Mutating a minibinder against FliW

The target is the flagellar assembly protein FliW from Bacillaceae.

Target sequence: MLIQSKYFGEITIEDKDIIHFSSGIPGFPEEKQFVILPIENSVFFIMQSVNNEHVAFVIVEPFIFFPQYEFDLPEVERVKLTIEKEEDVAVFVILTIGNPIENTTANLQAPVIINQNQKLGKQMILQNHDFSTKEPIYKKIASTSKGGSSC

Starting binder sequence: MSEEEREEYFEILKQLIRLYLMEKYGGDEEKIEEYLRRFEENYRRNARAFLRRGSAEPLFKYSIEDGKVRPEPAQ

Computed backbone of the complex, before any changes:
């Protein structure tokens, strides 16, 4: 089927690639159908609304920039997403594009959890974690190797 | 969508890729600029082939241990 993408214009997708967000996304409760578009030769993806050209998010698997990131997935959420085995799971975070680009941040408190086999998704607001909603993905050196912290 | 808007969105994508490369290969500016040049050339030559259609596979495989989600080690 043909859809309109904010970043790529008119593109072809298959119905089987549509991921269903039964409650939408926080701030976008009426957007319940998304497709995840890989950007070739990069770590970034576009989470594009199927029905609204203007609703699209730049996403990344957080572990690319935050190797120690982990979170609790409560059983109630696992059941809602029909996650029966580990290979069902994919994890993304939404980026806020900075200007300059070095100020780009990730919302580590609200990961997007996807059952890639059942094509179900949810942006889950973490309860028992104190992650940043605006964590920089690029850690520029605050000083030229001195005057800052020793690490 | 206008041609100007499409170029603006492409520049955003290119800058995001640059940011990743700076994090990954910081200090090797020649390597970063060569990668970006090839990326732009591929985009302009064949914009429709630039985007994989219909399928996105995550870069990581995941495990769930004691209710915690983690990526599996590479390889």
């Amino acid at each position: 089927m043909l859809i309109q993408s904010k970043y790529f214009g008119e593109i072809t997708i298959e119905d089987k690639d549509i991921i269903h967000f039964s409650s939408g996304i926080p701030g976008f409760p009426e957007e319940k159908q998304f497709v995840i578009l890989p950007i070739e030769n990069s770590v970034f993806f576009i989470m594009q609304s199927v029905n609204n050209e203007h609703v699209a998010f730049v996403i990344v698997e957080p572990f690319i920039f935050f190797p120690q990131y982990e979170f609790d997935l409560p059983e109630v959420e696992r059941v809602k997403l029909t996650i029966e085995k580990e290979e069902d799971v994919a994890v993304f975070v939404i980026l806020t594009i900075g200007n300059p680009i070095e100020n780009t941040t990730a919302n580590l408190q609200a990961p997007v959890i996807i059952n890639q086999n059942q094509k179900l998704g949810k942006q889950m607001i973490l309860q028992n974690h104190d992650f940043s909603t605006k964590e920089p993905i690029y850690k520029k050196i605050a000083s030229t190797s001195k005057g800052g912290s020793s690490c | 969508m206008s041609e100007e808007e499409r170029e603006e969105y492409f520049e955003i994508l290119k800058q995001l890729i640059r940011l990743y490369l700076m994090e990954k290969y910081g200090g090797d500016e020649e390597k970063i600029e060569e990668y970006l040049r090839r990326f732009e050339e591929n985009y302009r030559r064949n914009a429709r082939a630039f985007l994989r259609r219909g399928s996105a596979e995550p870069l990581f495989k995941y495990s769930i241990e004691d209710g915690k989600v983690r990526p599996e080690p590479a390889q």

All structures and binding effects described here are computed, not measured.

The first mutant, L19V/R53Q, leaves predicted binding unchanged. At position 19 of the binder's first helix, valine reaches target I101, E102 and Y138 just as leucine does, so a shorter hydrophobic side chain seems sufficient. Binder loop residue R53 has no stable partner, and glutamine only grazes target E40. The starting design remains the parent sequence, which is replaced only when a mutant improves on it.

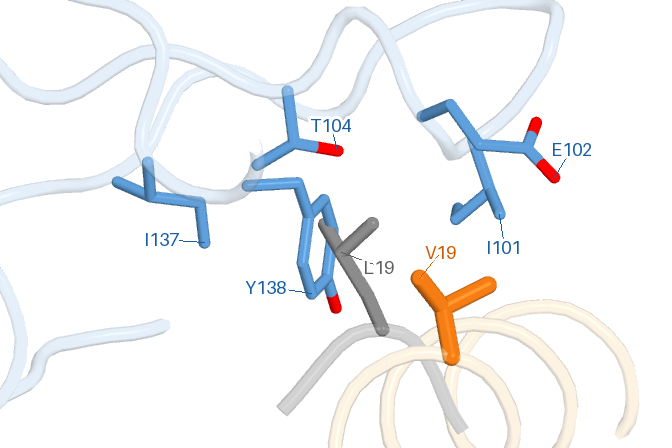
L19V beside target I101, E102 and Y138, with the old side chain gray, the new one orange and target residues blue. Throughout, dashed lines are the polar contacts of just the one model drawn; only those that persist from model to model count as bonds in the text.

F60Q, in the binder's first strand, is computed to be neutral. Glutamine gives up the ring's contacts with target E61, F63 and I64 but retains the backbone hydrogen bond to E61. That bond may matter more here than the aromatic packing.

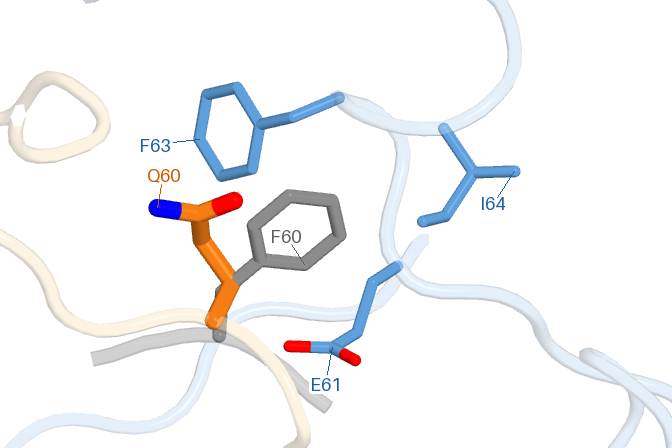
F60Q with target E61, F63 and I64.

G67V is predicted to weaken binding. This glycine lies in the loop between the binder's strands and shares a main-chain hydrogen bond with target L73. With valine the bond disappears, the binder shifts, and its F50 and L51 lose target F8 while its A56 loses target I36. Glycine can adopt backbone angles that are costly for valine, and the turn probably depends on that freedom.

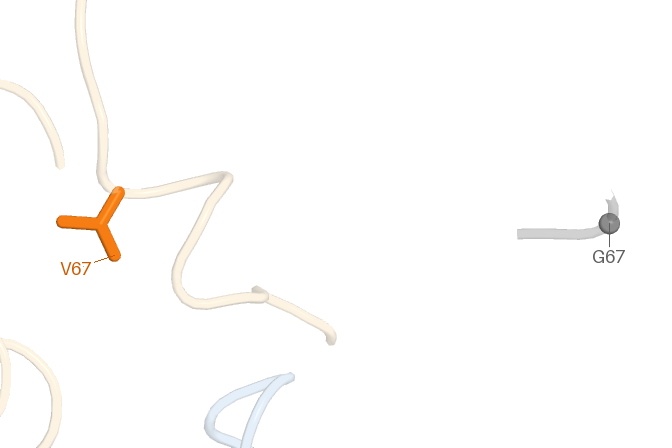
G67V, with the old binder superimposed on the new pose.

With I17V, in the first helix, predicted binding is improved. Isoleucine rests against target S42, whereas valine only skims the target loop from I39 to S42. Along the same helix, binder R6 gains a hydrogen bond to the backbone of target S5, and binder I12 and L13 reach target Y7 and I46, respectively, although binder Y35 loses its packing against target N41. Removing a methyl group may let the helix settle more closely. This mutant becomes the parent sequence.

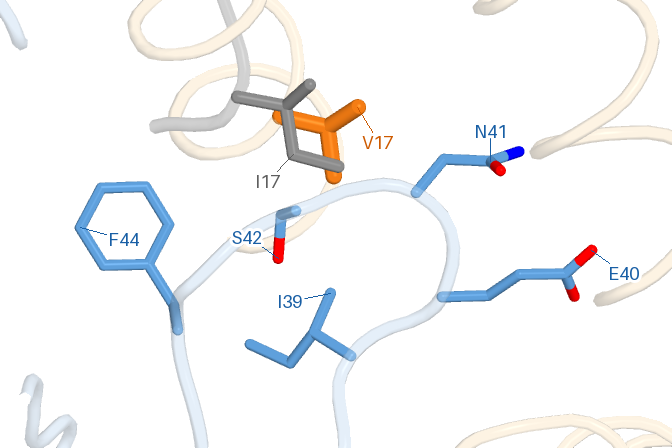
I17V near target I39, E40, N41, S42 and F44.

P71A, in the second strand, makes no appreciable difference to predicted binding. Alanine meets target F63 as proline does, suggesting that the proline ring is dispensable for this contact. Binder R48 loses a salt bridge to target E10 and binder P58 leaves target A90 and Q116, without evident cost. The parent sequence keeps proline.

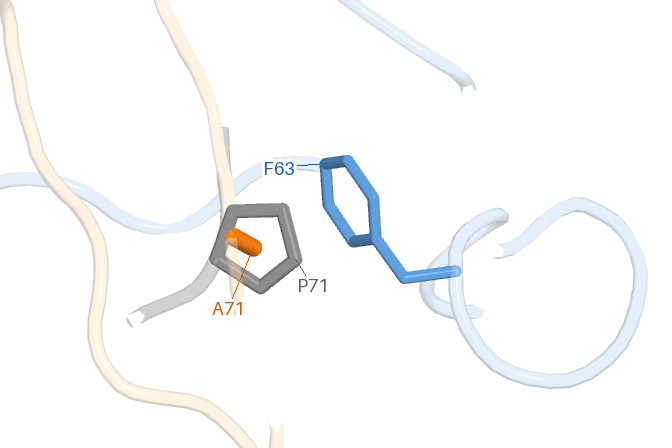
P71A next to target F63.

Predicted binding is also unchanged by F39M, in the second helix. Phenylalanine lies against target I39 and E40, while methionine only brushes that loop. Binder V17 and Y35 gain contact with target S42 and N41, respectively, perhaps offsetting both this loss and some packing lost by binder I12 and L16.

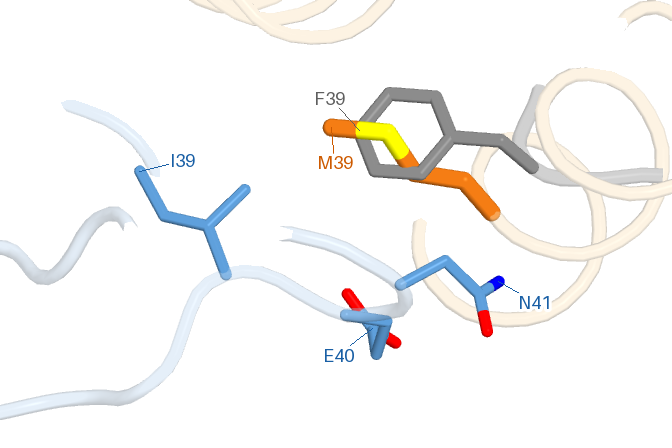
F39M beside target I39, E40 and N41.

Y62A, in the first strand, is neutral in the predictions. Tyrosine covers target F63, V89, A90 and V91 and forms hydrogen bonds to target E61 and the V91 backbone. Alanine keeps only glancing contacts, and binder I64 trades target E86 for V89. The contacts do not explain why so large a truncation is tolerated, a reminder that a well-connected residue need not be essential.

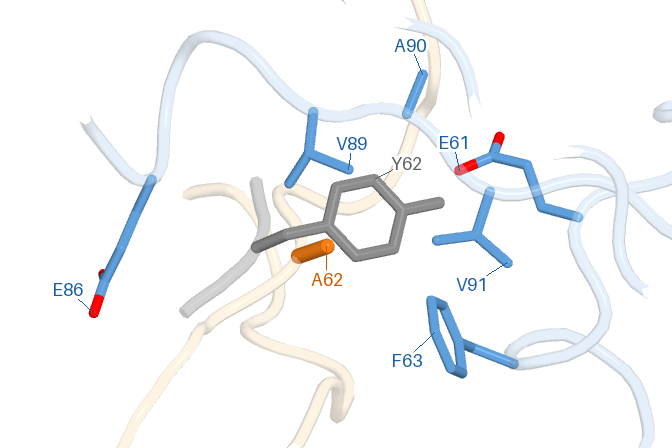
Y62A among target E61, F63, V89, A90 and V91.

The double mutant L19M/R70T leaves predicted binding where it was. Methionine keeps leucine's contacts with target E102, I137 and Y138 and adds I101. In the second strand, threonine still touches target E70 but cannot form arginine's salt bridge. Both mutations may be harmless, or their effects may cancel.

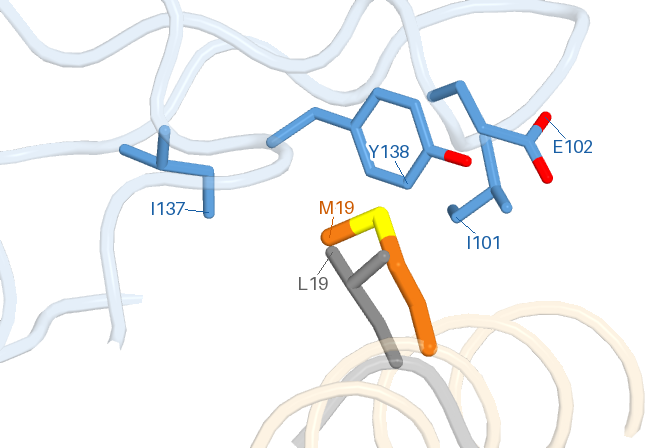
L19M with target I101, E102, I137 and Y138.

N42V, in the second helix, is computed to be unfavorable. Asparagine forms a hydrogen bond with target E40, and valine merely sits against it. Replacing a polar partner with hydrocarbon beside an acidic residue is a plausible cause. Binder R6 also loses its hydrogen bond to target S5 and its salt bridge with target E53.

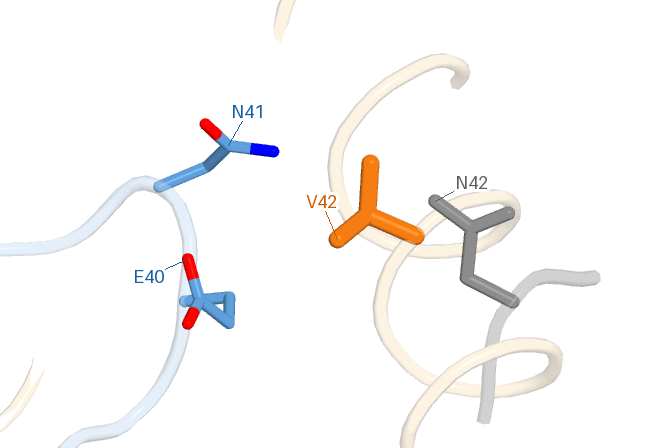
N42V beside target E40 and N41.

L59R, in the loop before the first strand, has essentially no effect on predicted binding. Leucine contacts target V43 and I64 and makes a backbone hydrogen bond to target E61, whereas arginine has only marginal contact with target F45 and E61. No new interaction accounts for this tolerance.

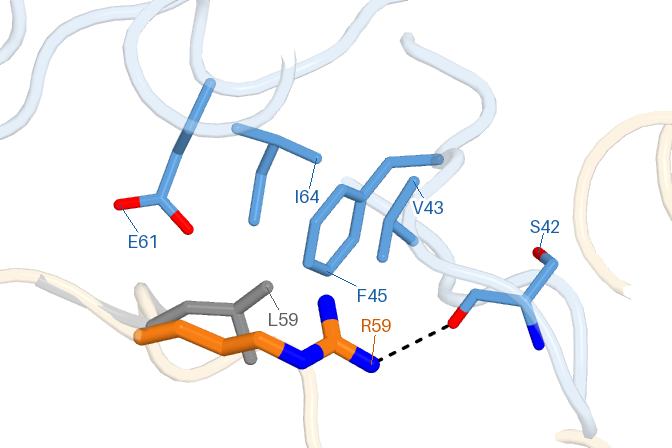
L59R near target V43, F45, E61 and I64.

F50V/V69I is predicted to strengthen binding. In the binder's long loop, F50 touches target F8 and E40, and valine finds no lasting partner. In the second strand, isoleucine preserves V69's main-chain hydrogen bond with target F71 and its packing against target F71 and L73, and extends to target V91. Fuller occupation of this hydrophobic patch is an appealing explanation, but binder R52 also gains contact with target P38, and neither mutation is tested alone. Both join I17V in the parent sequence.

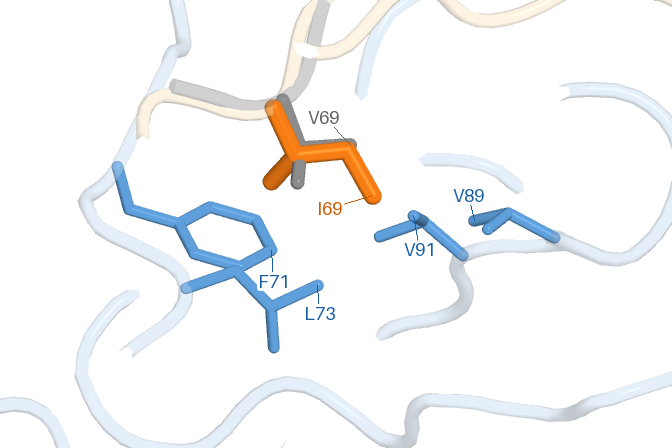
V69I with target F71, L73, V89 and V91.

Predicted binding is reduced by Y20M/R53L. In the first helix, tyrosine spans target N41, S42 and V43, while methionine exchanges N41 for F44. Leucine at 53 reaches target F8 and L37, where arginine had no stable contact, but neighboring binder R52 loses target P38. The cost could lie in the missing tyrosine or the altered loop; either way, new hydrophobic contacts do not guarantee a gain.

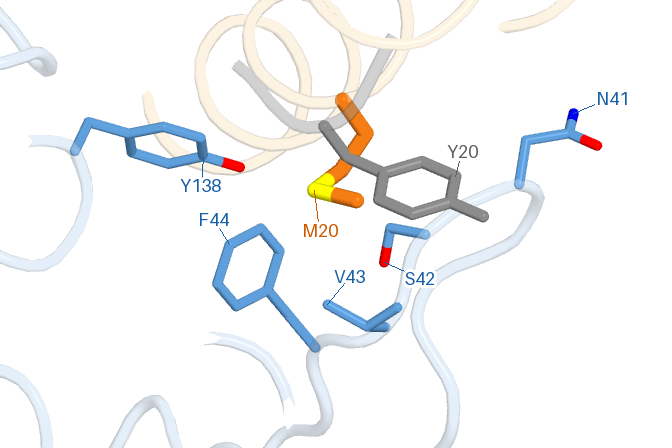
Y20M beside target N41, S42, V43 and F44.

L21F, in the first helix, is computed to be unfavorable. Both side chains only graze target N41, so the local contacts offer little explanation. Farther along the helix, binder I12 loses target Y7 and binder L13 loses target F8 and I46, while binder V17 and Y20 gain target S42 and F44. The bulkier ring may tilt the helix away from the target's aromatic pair, Y7 and F8.

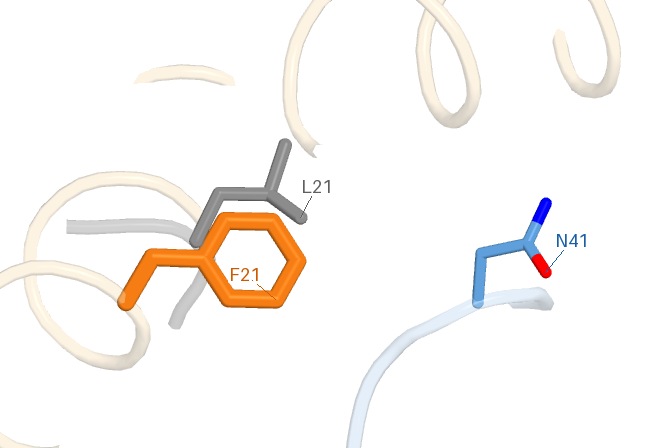
L21F near target N41.

Y9L/L16I, both in the first helix, is predicted to weaken binding. Leucine at 9 retains tyrosine's partners, target K6 and Y7. Isoleucine at 16 keeps target F44, V58 and I97 but no longer reaches I101. Branching closer to the backbone may suit this hydrophobic pocket less well, though the loss of the aromatic ring at 9 could equally be responsible.

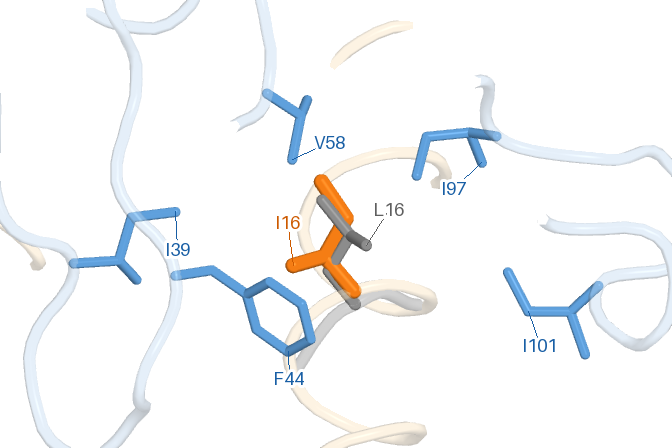
L16I among target F44, V58, I97 and I101.

With P71I, predicted binding is reduced. Isoleucine leaves proline's partner, target F63, and instead meets target F71 and V91, which binder I69 already covers. Since alanine keeps the F63 contact and is tolerated, this position appears to suit a compact side chain.

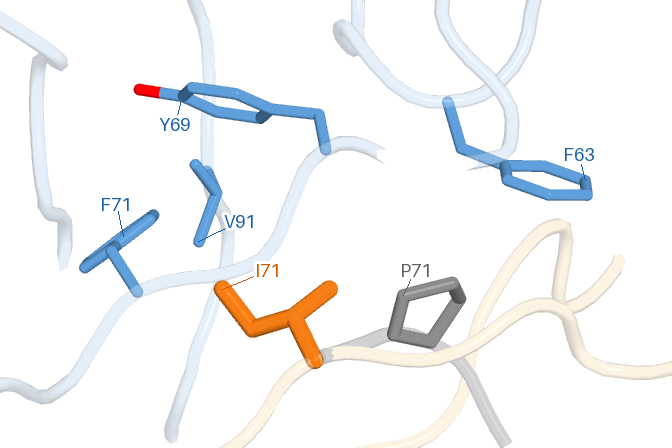
P71I with target F63, Y69, F71 and V91.

G54S, in the long loop, leaves predicted binding unchanged. Glycine's backbone hydrogen bond to target D17 gives way to faint serine contacts with target D17 and I36 through P38. Binder A56 gains a main-chain hydrogen bond with target I36 as binder R52 loses target P38, which looks like an even trade.

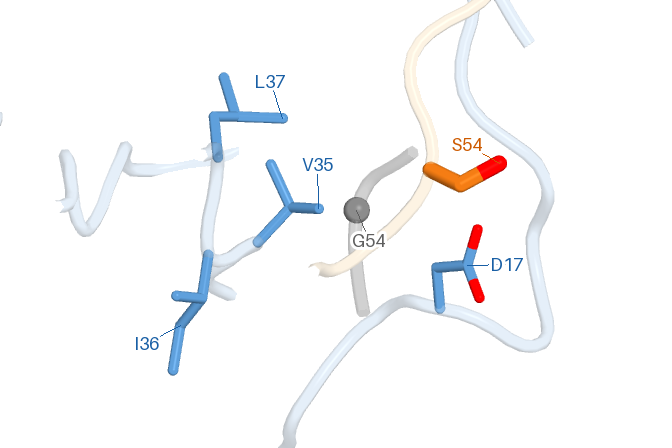
G54S beside target D17, V35, I36 and L37.

A56L, in the same loop, is computed to be favorable. Alanine touches target I36 and F45; leucine keeps I36 and exchanges F45 for F92 and Q116. The longer side chain probably fills hydrophobic space that a methyl group cannot reach. Binder R52 also gains hydrogen bonds to the backbone of target I39 and S42, and binder R48 meets target I11. A56L is carried into the parent sequence.

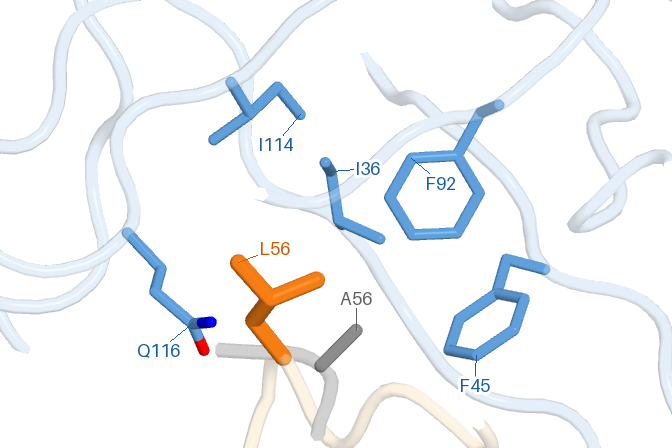
A56L among target I36, F45, F92, I114 and Q116.

A47P/P71A improves predicted binding. Each position keeps its partner, target F8 for loop residue 47 and target F63 for strand residue 71. The binder loop adjusts, with S55 gaining a hydrogen bond to the backbone of target I36 and R52 losing those to target I39 and S42. Proline may stiffen the loop in a useful shape. The neutral result for P71A alone points toward A47P, but it comes from an earlier parent sequence, so a joint effect remains possible. Both mutations are kept.

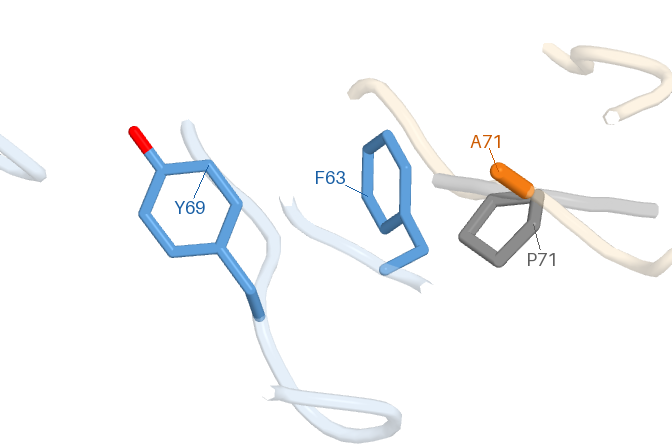
P71A beside target F63 and Y69.

The best design overall is therefore I17V/A47P/F50V/A56L/V69I/P71A. Its predicted binding is far better than that of the starting design, and its interface is modelled with confidence.

Final binder sequence: MSEEEREEYFEILKQLVRLYLMEKYGGDEEKIEEYLRRFEENYRRNPRAVLRRGSLEPLFKYSIEDGKIRAEPAQ

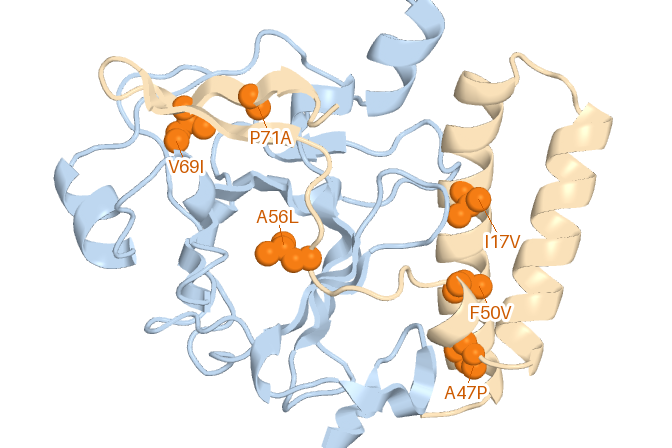
The final complex, with the target pale blue, the binder pale orange and side chains that differ from the start as orange spheres.

Against FliW, the predictions favor a binder that combines a hydrophobic helix face, a closely fitted loop and paired backbone. On the first helix, Y9, I12, L13 and L16 cover target Y7, F8, F44, I46, V58, I97 and I101, while binder Y20 lies along target N41 to V43. Valine is preferred to isoleucine at 17 and leucine to phenylalanine at 21, and position 19 appears to accept several aliphatic side chains. Binder Y9, L16 and Y20 are safest retained, although the evidence comes from double mutants. On the second helix, position 42 favors asparagine, which can hydrogen bond to target E40, over valine.

In the binder's loop, the predictions favor leucine at 56 against target I36 and F92. Proline at 47 and valine at 50, both beside target F8 in the final model, are each supported as part of a pair. Around the strands, the favored arrangement has binder G67 and I69 hydrogen bonded to the backbone of target L73 and F71, with the isoleucine reaching target V91 and a compact residue at binder position 71 against target F63. Binder F39, L59, F60 and Y62 contact the target, yet each tolerates the one substitution tried. The mutations most clearly to avoid, by these predictions, are those that add bulk at binder positions 21, 67 or 71 or remove the polar group at 42.